# Fitting a small helical binder to molybdopterin synthase

A protein surface that mixes aromatic rings with charged side chains poses an awkward chemical problem. Covering the rings can favor binding, but any charge buried along with them loses water and needs a new partner. The site here is such a surface, on the bacterial molybdopterin synthase catalytic subunit.

Target sequence: MRRFEISADPIDVAAWQARLADPAAGAWLAFEGRVRNQHGGRAVTGLRYDAYRDLAEREGERILAEAMGRFGLIQAFAVHRVGELAIGELAVWVGVSAGHRDAVYAGNRWIIDAIKADVAIWKHERYRDGDATWLHPLAAAEGGQPPPSSPSASSSAESS

Starting binder, 88 residues: SSNPVDILKTFKRRLKEDPETQVEHFDGYLKQFKRVFPQFFLPEELMPKDETKEEKKLRLKIRKEIKEELKEIRKQLKEAKKELKKQQ

Predicted starting complex, target first:
């Protein structure tokens, strides 16, 4: 039974949540990670996620199996979206069920932290206006120079 | 997690923790990493003409850091392959 999925399609939350049902489950908890419009000094119009599927699936399955043993979860599932996502779209869903609420809180938190730390999934920001916008400033501490601005990215889209 | 150097440092940590898996997957991982971050691997002749001096300086700095991390990863991969072969 596969518990971890990399999806190029929008996540069907209702379908995944239905798989958490169990007569022994006194609690369930879902986490939704969604695309935000803030980070750095530039307006973000969307994000792209990419994954190395073979490794990401092995890492994700290991994480879920470990969490189920460690926290006594009845069910655990996770789905991570890849491709282009707009602001507010669902990027990752994590659902767990257990006998008691403490296990679902601890288990869900542990799973999402492990996915972010260990799974071969990469996020990069998209700006409306072209390829130059993928060059985000990584070393602002170098004399405090500002990052490239969005108006330059608009011109770059025309030259692309 | 969007910083390409930090991404490689995570792979390097995983290589120490689970060398068999990471050795098996490195070639595919690197191909995908280059696809996601082509600006740090393409020849200078293919860079956009409208790149500013500041953008180029940052790109070259990150390219250098990536080369250094990959050199260390390749060294550790060679050592891990040797150790895994001894366990046959």
């Amino acid at each position: 039974m596969r518990r971890f999925e990399i999806s190029a399609d929008p996540i069907d939350v209702a379908a995944w949540q239905a798989r958490l049902a169990d007569p022994a489950a006194g609690a369930w908890l879902a986490f939704e990670g969604r695309v935000r419009n803030q980070h750095g000094g530039r307006a973000v119009t969307g994000l792209r996620y990419d994954a190395y599927r073979d490794l990401a699936e092995r890492e994700g399955e290991r994480i879920l199996a470990e969490a189920m043993g460690r926290f006594g979860l009845i069910q655990a599932f996770a789905v991570h979206r890849v491709g282009e996502l707009a602001i507010g779209e669902l990027a990752v869903w994590v659902g767990v069920s257990a006998g008691h609420r403490d296990a679902v809180y601890a288990g869900n938190r542990w799973i999402i932290d492990a996915i972010k730390a260990d799974v071969a999934i990469w996020k990069h920001e998209r700006y409306r206006d072209g390829d130059a916008t993928w060059l985000h400033p990584l070393a602002a501490a170098e004399g405090g120079q500002p990052p490239p601005s969005s108006p330059s990215a608009s011109s770059s889209a025309e030259s692309s | 997690s969007s910083n390409p150097v930090d991404i490689l440092k995570t792979f390097k940590r995983r290589l120490k923790e689970d060398p068999e898996t990471q050795v098996e997957h490195f070639d595919g991982y690197l191909k995908q990493f280059k696809r996601v971050f082509p600006q740090f691997f393409l020849p200078e002749e293919l860079m956009p003409k409208d790149e500013t001096k500041e953008e180029k300086k940052l790109r070259l700095k990150i390219r250098k850091e990536i080369k250094e991390e990959l050199k260390e990863i390749r060294k550790q991969l060679k050592e891990a392959k040797k150790e895994l072969k001894k366990q046959q």

All structures and binding changes come from a computational model's assessment of each interface, and none is measured.

At the start, the binder's first helix meets target Ala117, Asp118 and Trp122. Its second helix covers target Tyr52, Leu55 and Trp122, with salt bridges to Arg58 and Asp50 on either side. The following loop reaches target Trp134, and the third helix touches target Leu138. Each variant is made from the best design so far, called the working design, and compared with it.

## The first two helices and the adjoining loop

The first variant combines F33A and R35A in the second helix. Binder Phe33 grazes target Trp122, while binder Arg35 forms a salt bridge with target Asp50, near target Arg48. Predicted binding is judged far worse than the starting design's. The model cannot place the binder reliably. Lost aromatic bulk or the lost charge pair could be responsible.

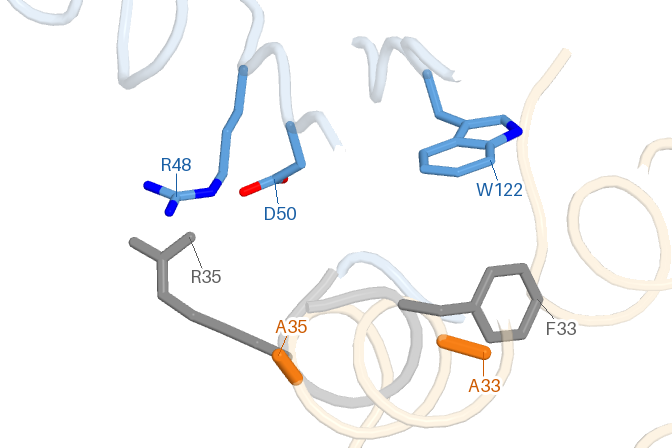
F33A and R35A beside target Arg48, Asp50 and Trp122, with old side chains gray, new ones orange and target residues blue. These views use one predicted model apiece and draw its polar contacts as dashes; the text goes by what most predictions agree on, which may be fewer bonds.

Q39L replaces a binder loop glutamine resting against target Trp134. The expected effect on affinity is strongly detrimental, and no dependable binding position emerges. Leucine might seem a natural partner for tryptophan, but this position may need glutamine's ability to hydrogen bond.

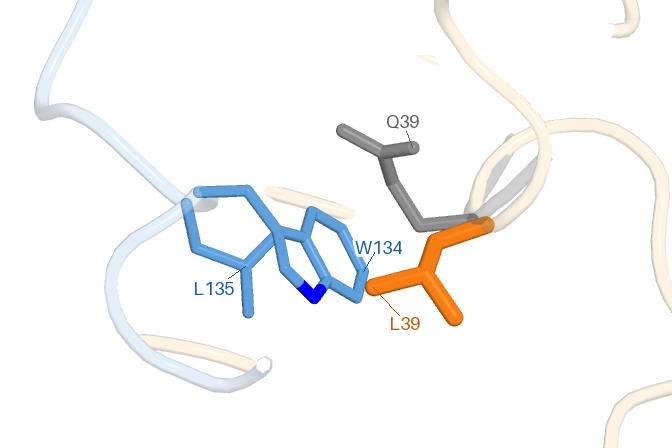
Q39L laid onto the earlier pose, with target Trp134 and Leu135.

R13P changes a first-helix arginine that hydrogen bonds to the backbone of target Ala117 and pairs with target Asp118. The swap seems to hurt predicted binding badly, leaving the binder's placement uncertain. Proline can make neither interaction and may also distort the helix.

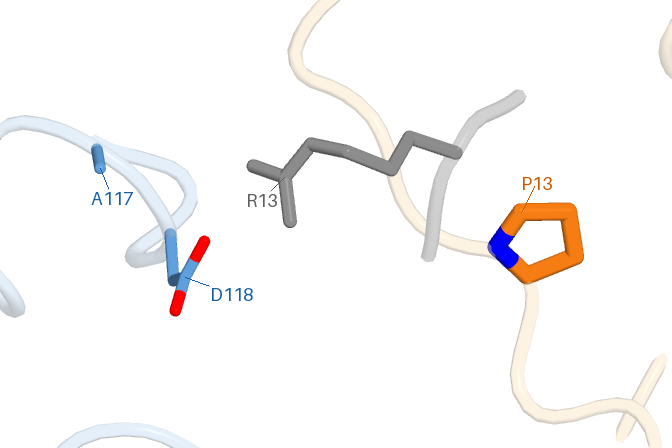
R13P laid onto the earlier pose, with target Ala117 and Asp118.

E24G comes with D50L. Binder Glu24, in the second helix, pairs with target Arg58, while the binder's own Asp50, in a loop, has no lasting target contact. The model suggests that the pair greatly loosens binding, and it settles on no clear complex. Glycine removes a salt bridge and tends to destabilize helices, though the loop swap may share the blame.

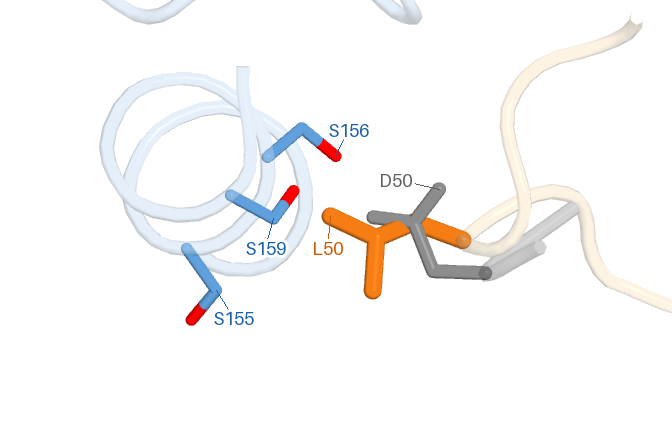
D50L laid onto the earlier pose, with target Ser155, Ser156 and Ser159.

R13F and E55I replace the arginine facing target Ala117 and Asp118 and a third-helix glutamate with no steady partner. The thing to know is that together they sharply weaken the predicted interaction. Placement is again unreliable. Phenylalanine, like proline, lacks arginine's charge and side-chain hydrogen bonds, a plausible cause that cannot be separated from E55I.

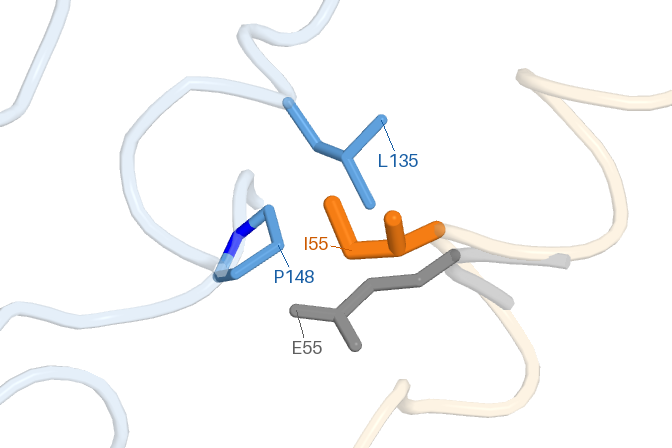
E55I laid onto the earlier pose, with target Leu135 and Pro148.

## The third helix and the central aromatic patch

E54L, also made on the starting design, changes a third-helix glutamate with no persistent target contact. Its computed binding is judged better, and it becomes the working design. Leu54 has no steady contact either, but the binder shifts: its Phe11 meets target Leu55, its Tyr29 meets target Tyr52, and its Gln22 hydrogen bonds to target Glu59. The benefit appears indirect, and the contacts do not show how leucine causes it.

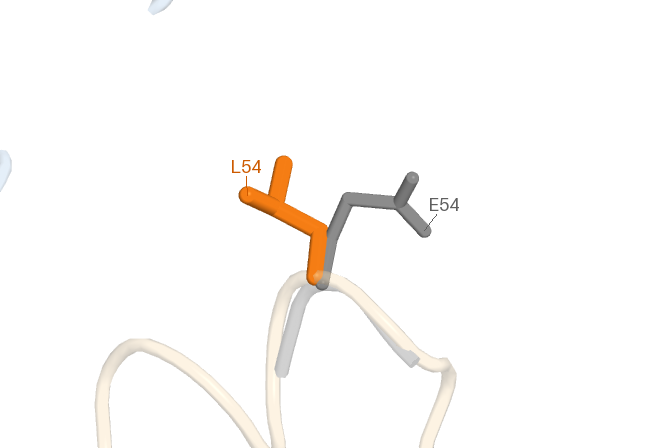
E54L, with the old binder laid onto the new pose and no target residue near enough to draw.

T10M is paired with Q32E. Binder Thr10, in the first helix, brushes target Ala117 and Asp118. Binder Gln32, in the second, lies against target Tyr52 and Trp122 and hydrogen bonds to the backbone of target Ala51. The predicted effect on affinity is strongly beneficial, so both swaps join E54L in the working design.

Met10 now covers target Asp118 and Ala120, while Glu32 rests on target Ala51, Tyr52 and Trp122, despite the like charge of target Asp50 nearby. The binder shifts, and its Ser1 gains hydrogen bonds to target Glu125. Added packing and this terminal attachment may explain the gain, but neither swap can be credited alone.

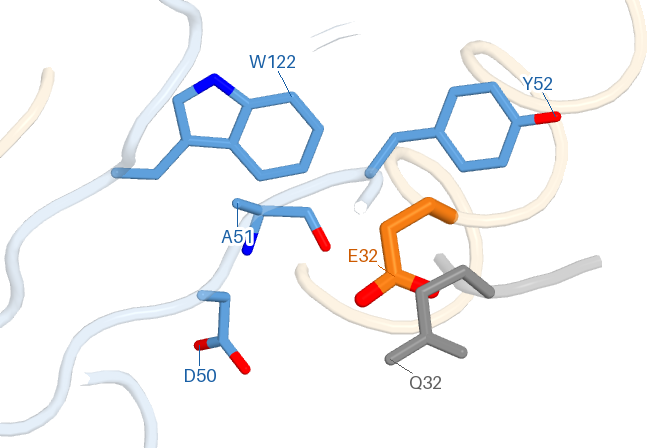
Q32E among target Asp50, Ala51, Tyr52 and Trp122.

P48L replaces a binder loop proline that skims target Pro137. It seems not to matter for predicted binding and is not kept. Leu48 reaches target Thr133, and a shift brings binder Phe37 and Pro38 against target Pro137. Extra contacts at this edge apparently add little.

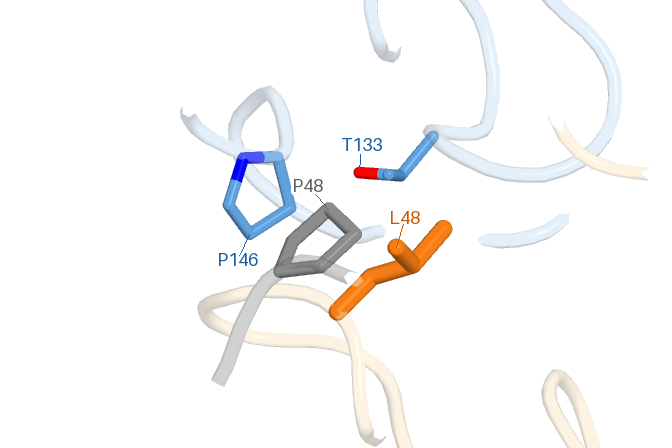
P48L near target Thr133 and Pro146, with the old binder laid onto the new pose.

R14H accompanies E55F. Binder Arg14, in the first helix, pairs with target Glu59 and leans on target Asp118, near target Arg62. Binder Glu55 now touches target Thr133. The modeled complex suggests much looser binding. His14 touches Glu59 and hydrogen bonds to the Asp118 backbone, while Phe55 finds target Ala139, Pro147 and Pro148. These gains may not repay the lost salt bridge and the loss of binder Ser1's bond to the target Glu125 backbone.

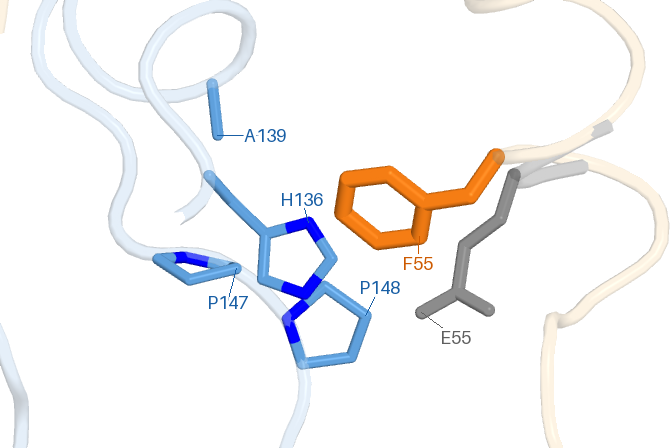
E55F near target His136, Ala139, Pro147 and Pro148, with the old binder laid onto the new pose.

E32I replaces the binder glutamate lying on target Ala51, Tyr52 and Trp122, close to target Asp50. This swap greatly weakens the predicted interaction. The binder adopts a different orientation, with Ile32 against target Ala120 and Trp122. Glutamine and glutamate both reach Tyr52, so a flexible side chain with a polar tip probably fits better than a branched, nonpolar one.

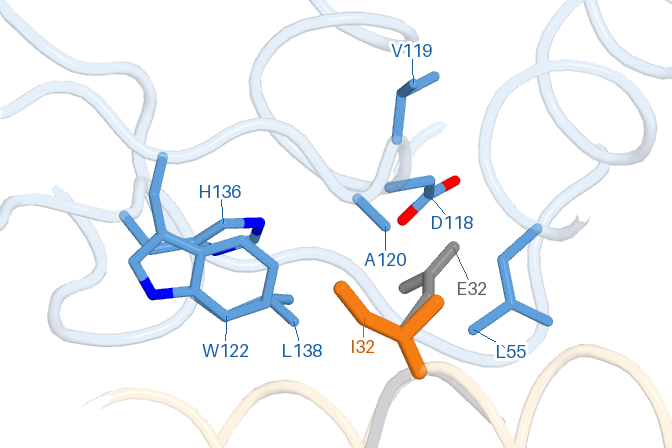
E32I with target Leu55, Asp118, Ala120 and Trp122 among the residues drawn, and the old binder laid onto the new pose.

## The amino terminus and the first helix

S1M is combined with R14K. Binder Ser1 hydrogen bonds to target Glu125 through both backbone and side chain, and binder Arg14 contacts target Glu59 and Asp118. Predicted binding is judged far worse. Met1 retains only its backbone's bond. Lys14 preserves the salt bridge, but binder Phe11 leaves target Leu55. The missing serine hydroxyl, the loss of arginine's shape, or both could matter.

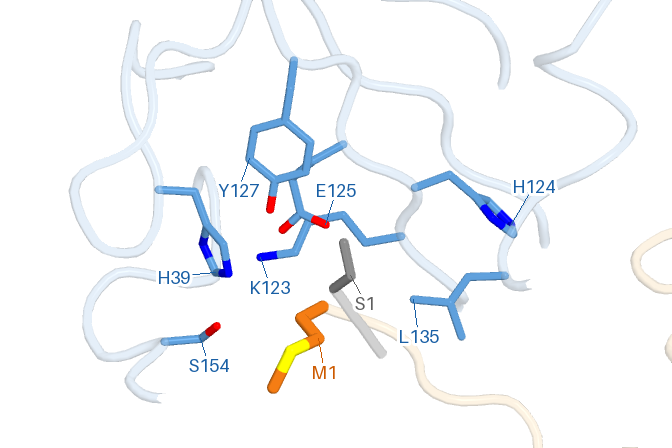
S1M with nearby target residues including Lys123, His124, Glu125 and Tyr127.

R13H alone replaces the binder arginine that holds target Ala117 and Asp118. The expected effect on affinity is severely detrimental. His13 finds no steady partner, and the binder shifts, taking its Phe11 off target Leu55. Proline, phenylalanine and histidine all point toward a need for arginine's reach and positive charge, with this variant the cleanest evidence.

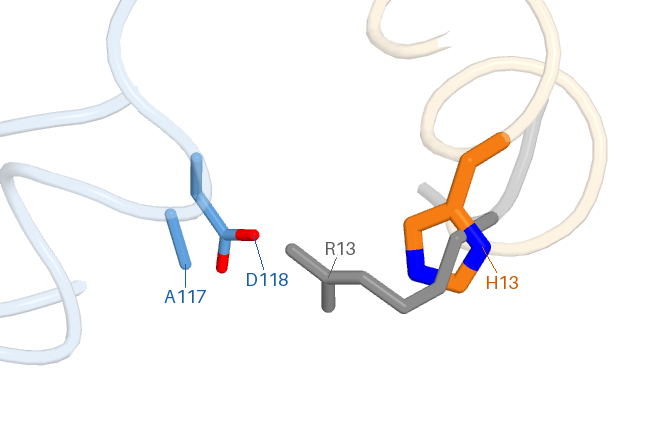
R13H beside target Ala117 and Asp118.

S2Y changes a binder serine that touches target Trp122 and bonds to the backbone of target Lys123 through its own backbone and hydroxyl. The swap seems to hurt predicted binding. Tyr2 lies against both residues without those hydrogen bonds, and the neighboring Ser1 side chain loses its bonds to target Glu125. A bulky ring probably keeps the terminus from lining up with the target strand.

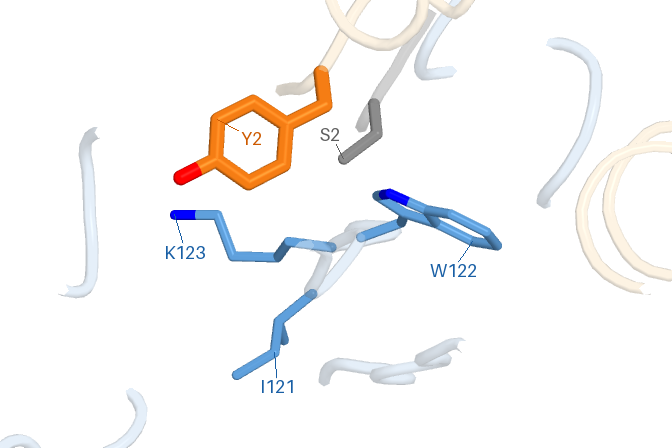
S2Y beside target Ile121, Trp122 and Lys123.

## The flanks near target Asp118 and Trp134

M10T comes with F40Y. Binder Met10 covers target Asp118 and Ala120, and binder Phe40, in the loop, rests on target Trp134. The modeled complex suggests essentially unchanged binding, and neither swap is kept. Thr10 only brushes target Ala117 and Asp118, and Tyr40 scarcely meets Trp134. This hints that Q32E supplies much of the earlier gain, although F40Y clouds the comparison.

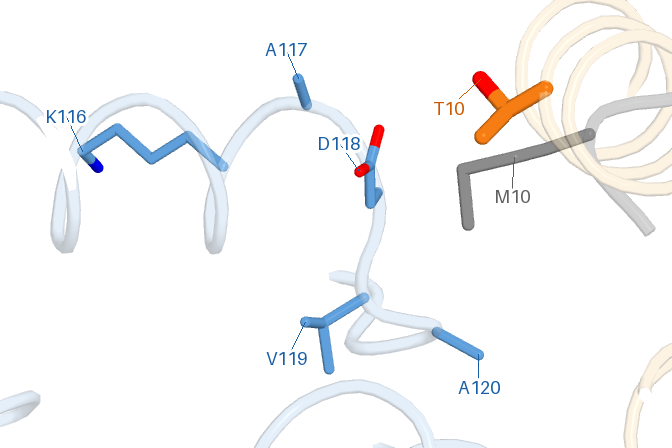
M10T beside target Lys116 through Ala120.

P38Y replaces a binder loop proline lying on target Leu138. It leaves the predicted interaction about where it was and is not adopted. The binder shifts and Tyr38 makes no lasting contact, so the proline's contact looks dispensable.

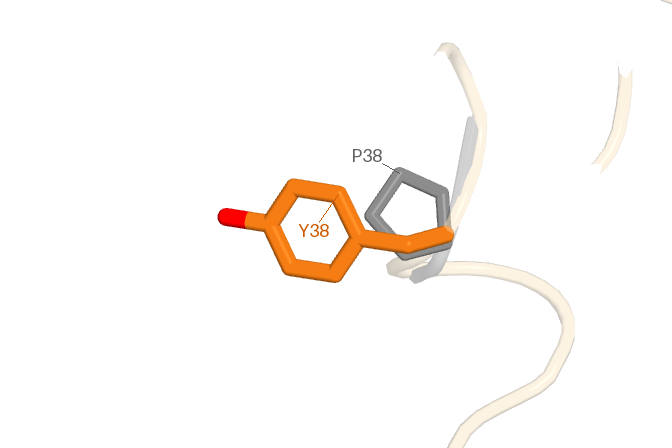
P38Y, with the old binder laid onto the new pose and no target residue near enough to draw.

E55R reverses the charge of the third-helix glutamate touching target Thr133. Computed binding is judged equivalent, and the working design stands. Arg55 has no steady partner. This tolerance suggests that the swaps at positions 13 and 14 drive the losses seen alongside E55I and E55F, though nonpolar residues here are never tested alone.

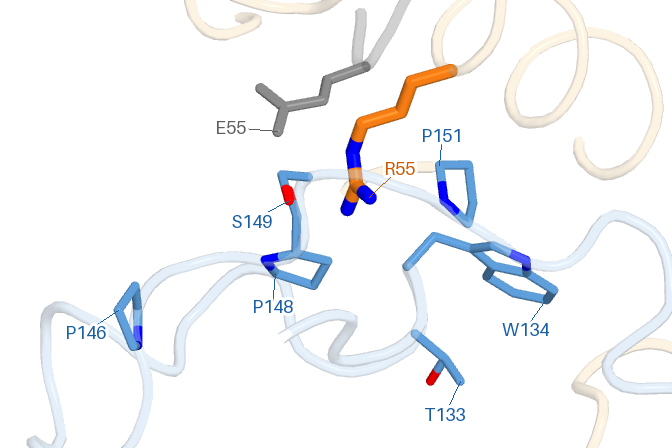
E55R with target residues including Thr133, Trp134, Pro146 and Pro148.

## The whole interface

The best design carries T10M, Q32E and E54L, and is predicted to bind far better than the start, with a confidently modeled interface.

Final sequence: SSNPVDILKMFKRRLKEDPETQVEHFDGYLKEFKRVFPQFFLPEELMPKDETKLEKKLRLKIRKEIKEELKEIRKQLKEAKKELKKQQ

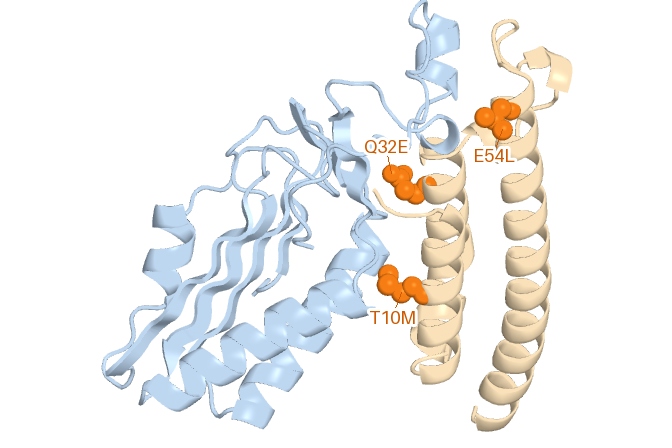
The final complex, with the target pale blue, the binder pale orange and side chains that differ from the start as orange spheres.

The predictions favor a nonpolar center held by well-placed polar groups. Binder Ile7, Phe11, His25, Tyr29, Phe33 and Val36 cover the patch formed by target Tyr52, Leu55 and Trp122, though most go untested. Single swaps support arginine at binder position 13, a small hydrogen-bonding serine at 2, glutamate over isoleucine at 32, glutamine over leucine at 39 and, indirectly, leucine at 54. Paired swaps argue more tentatively for keeping binder Ser1, Arg14, Glu24, Phe33 and Arg35. Binder positions 38, 48 and 55 each accept a change without benefit.

The predictions disfavor bulk at the amino terminus, removal of the salt bridges around the central patch, and trading a polar side chain for a nonpolar one merely because an aromatic ring lies nearby.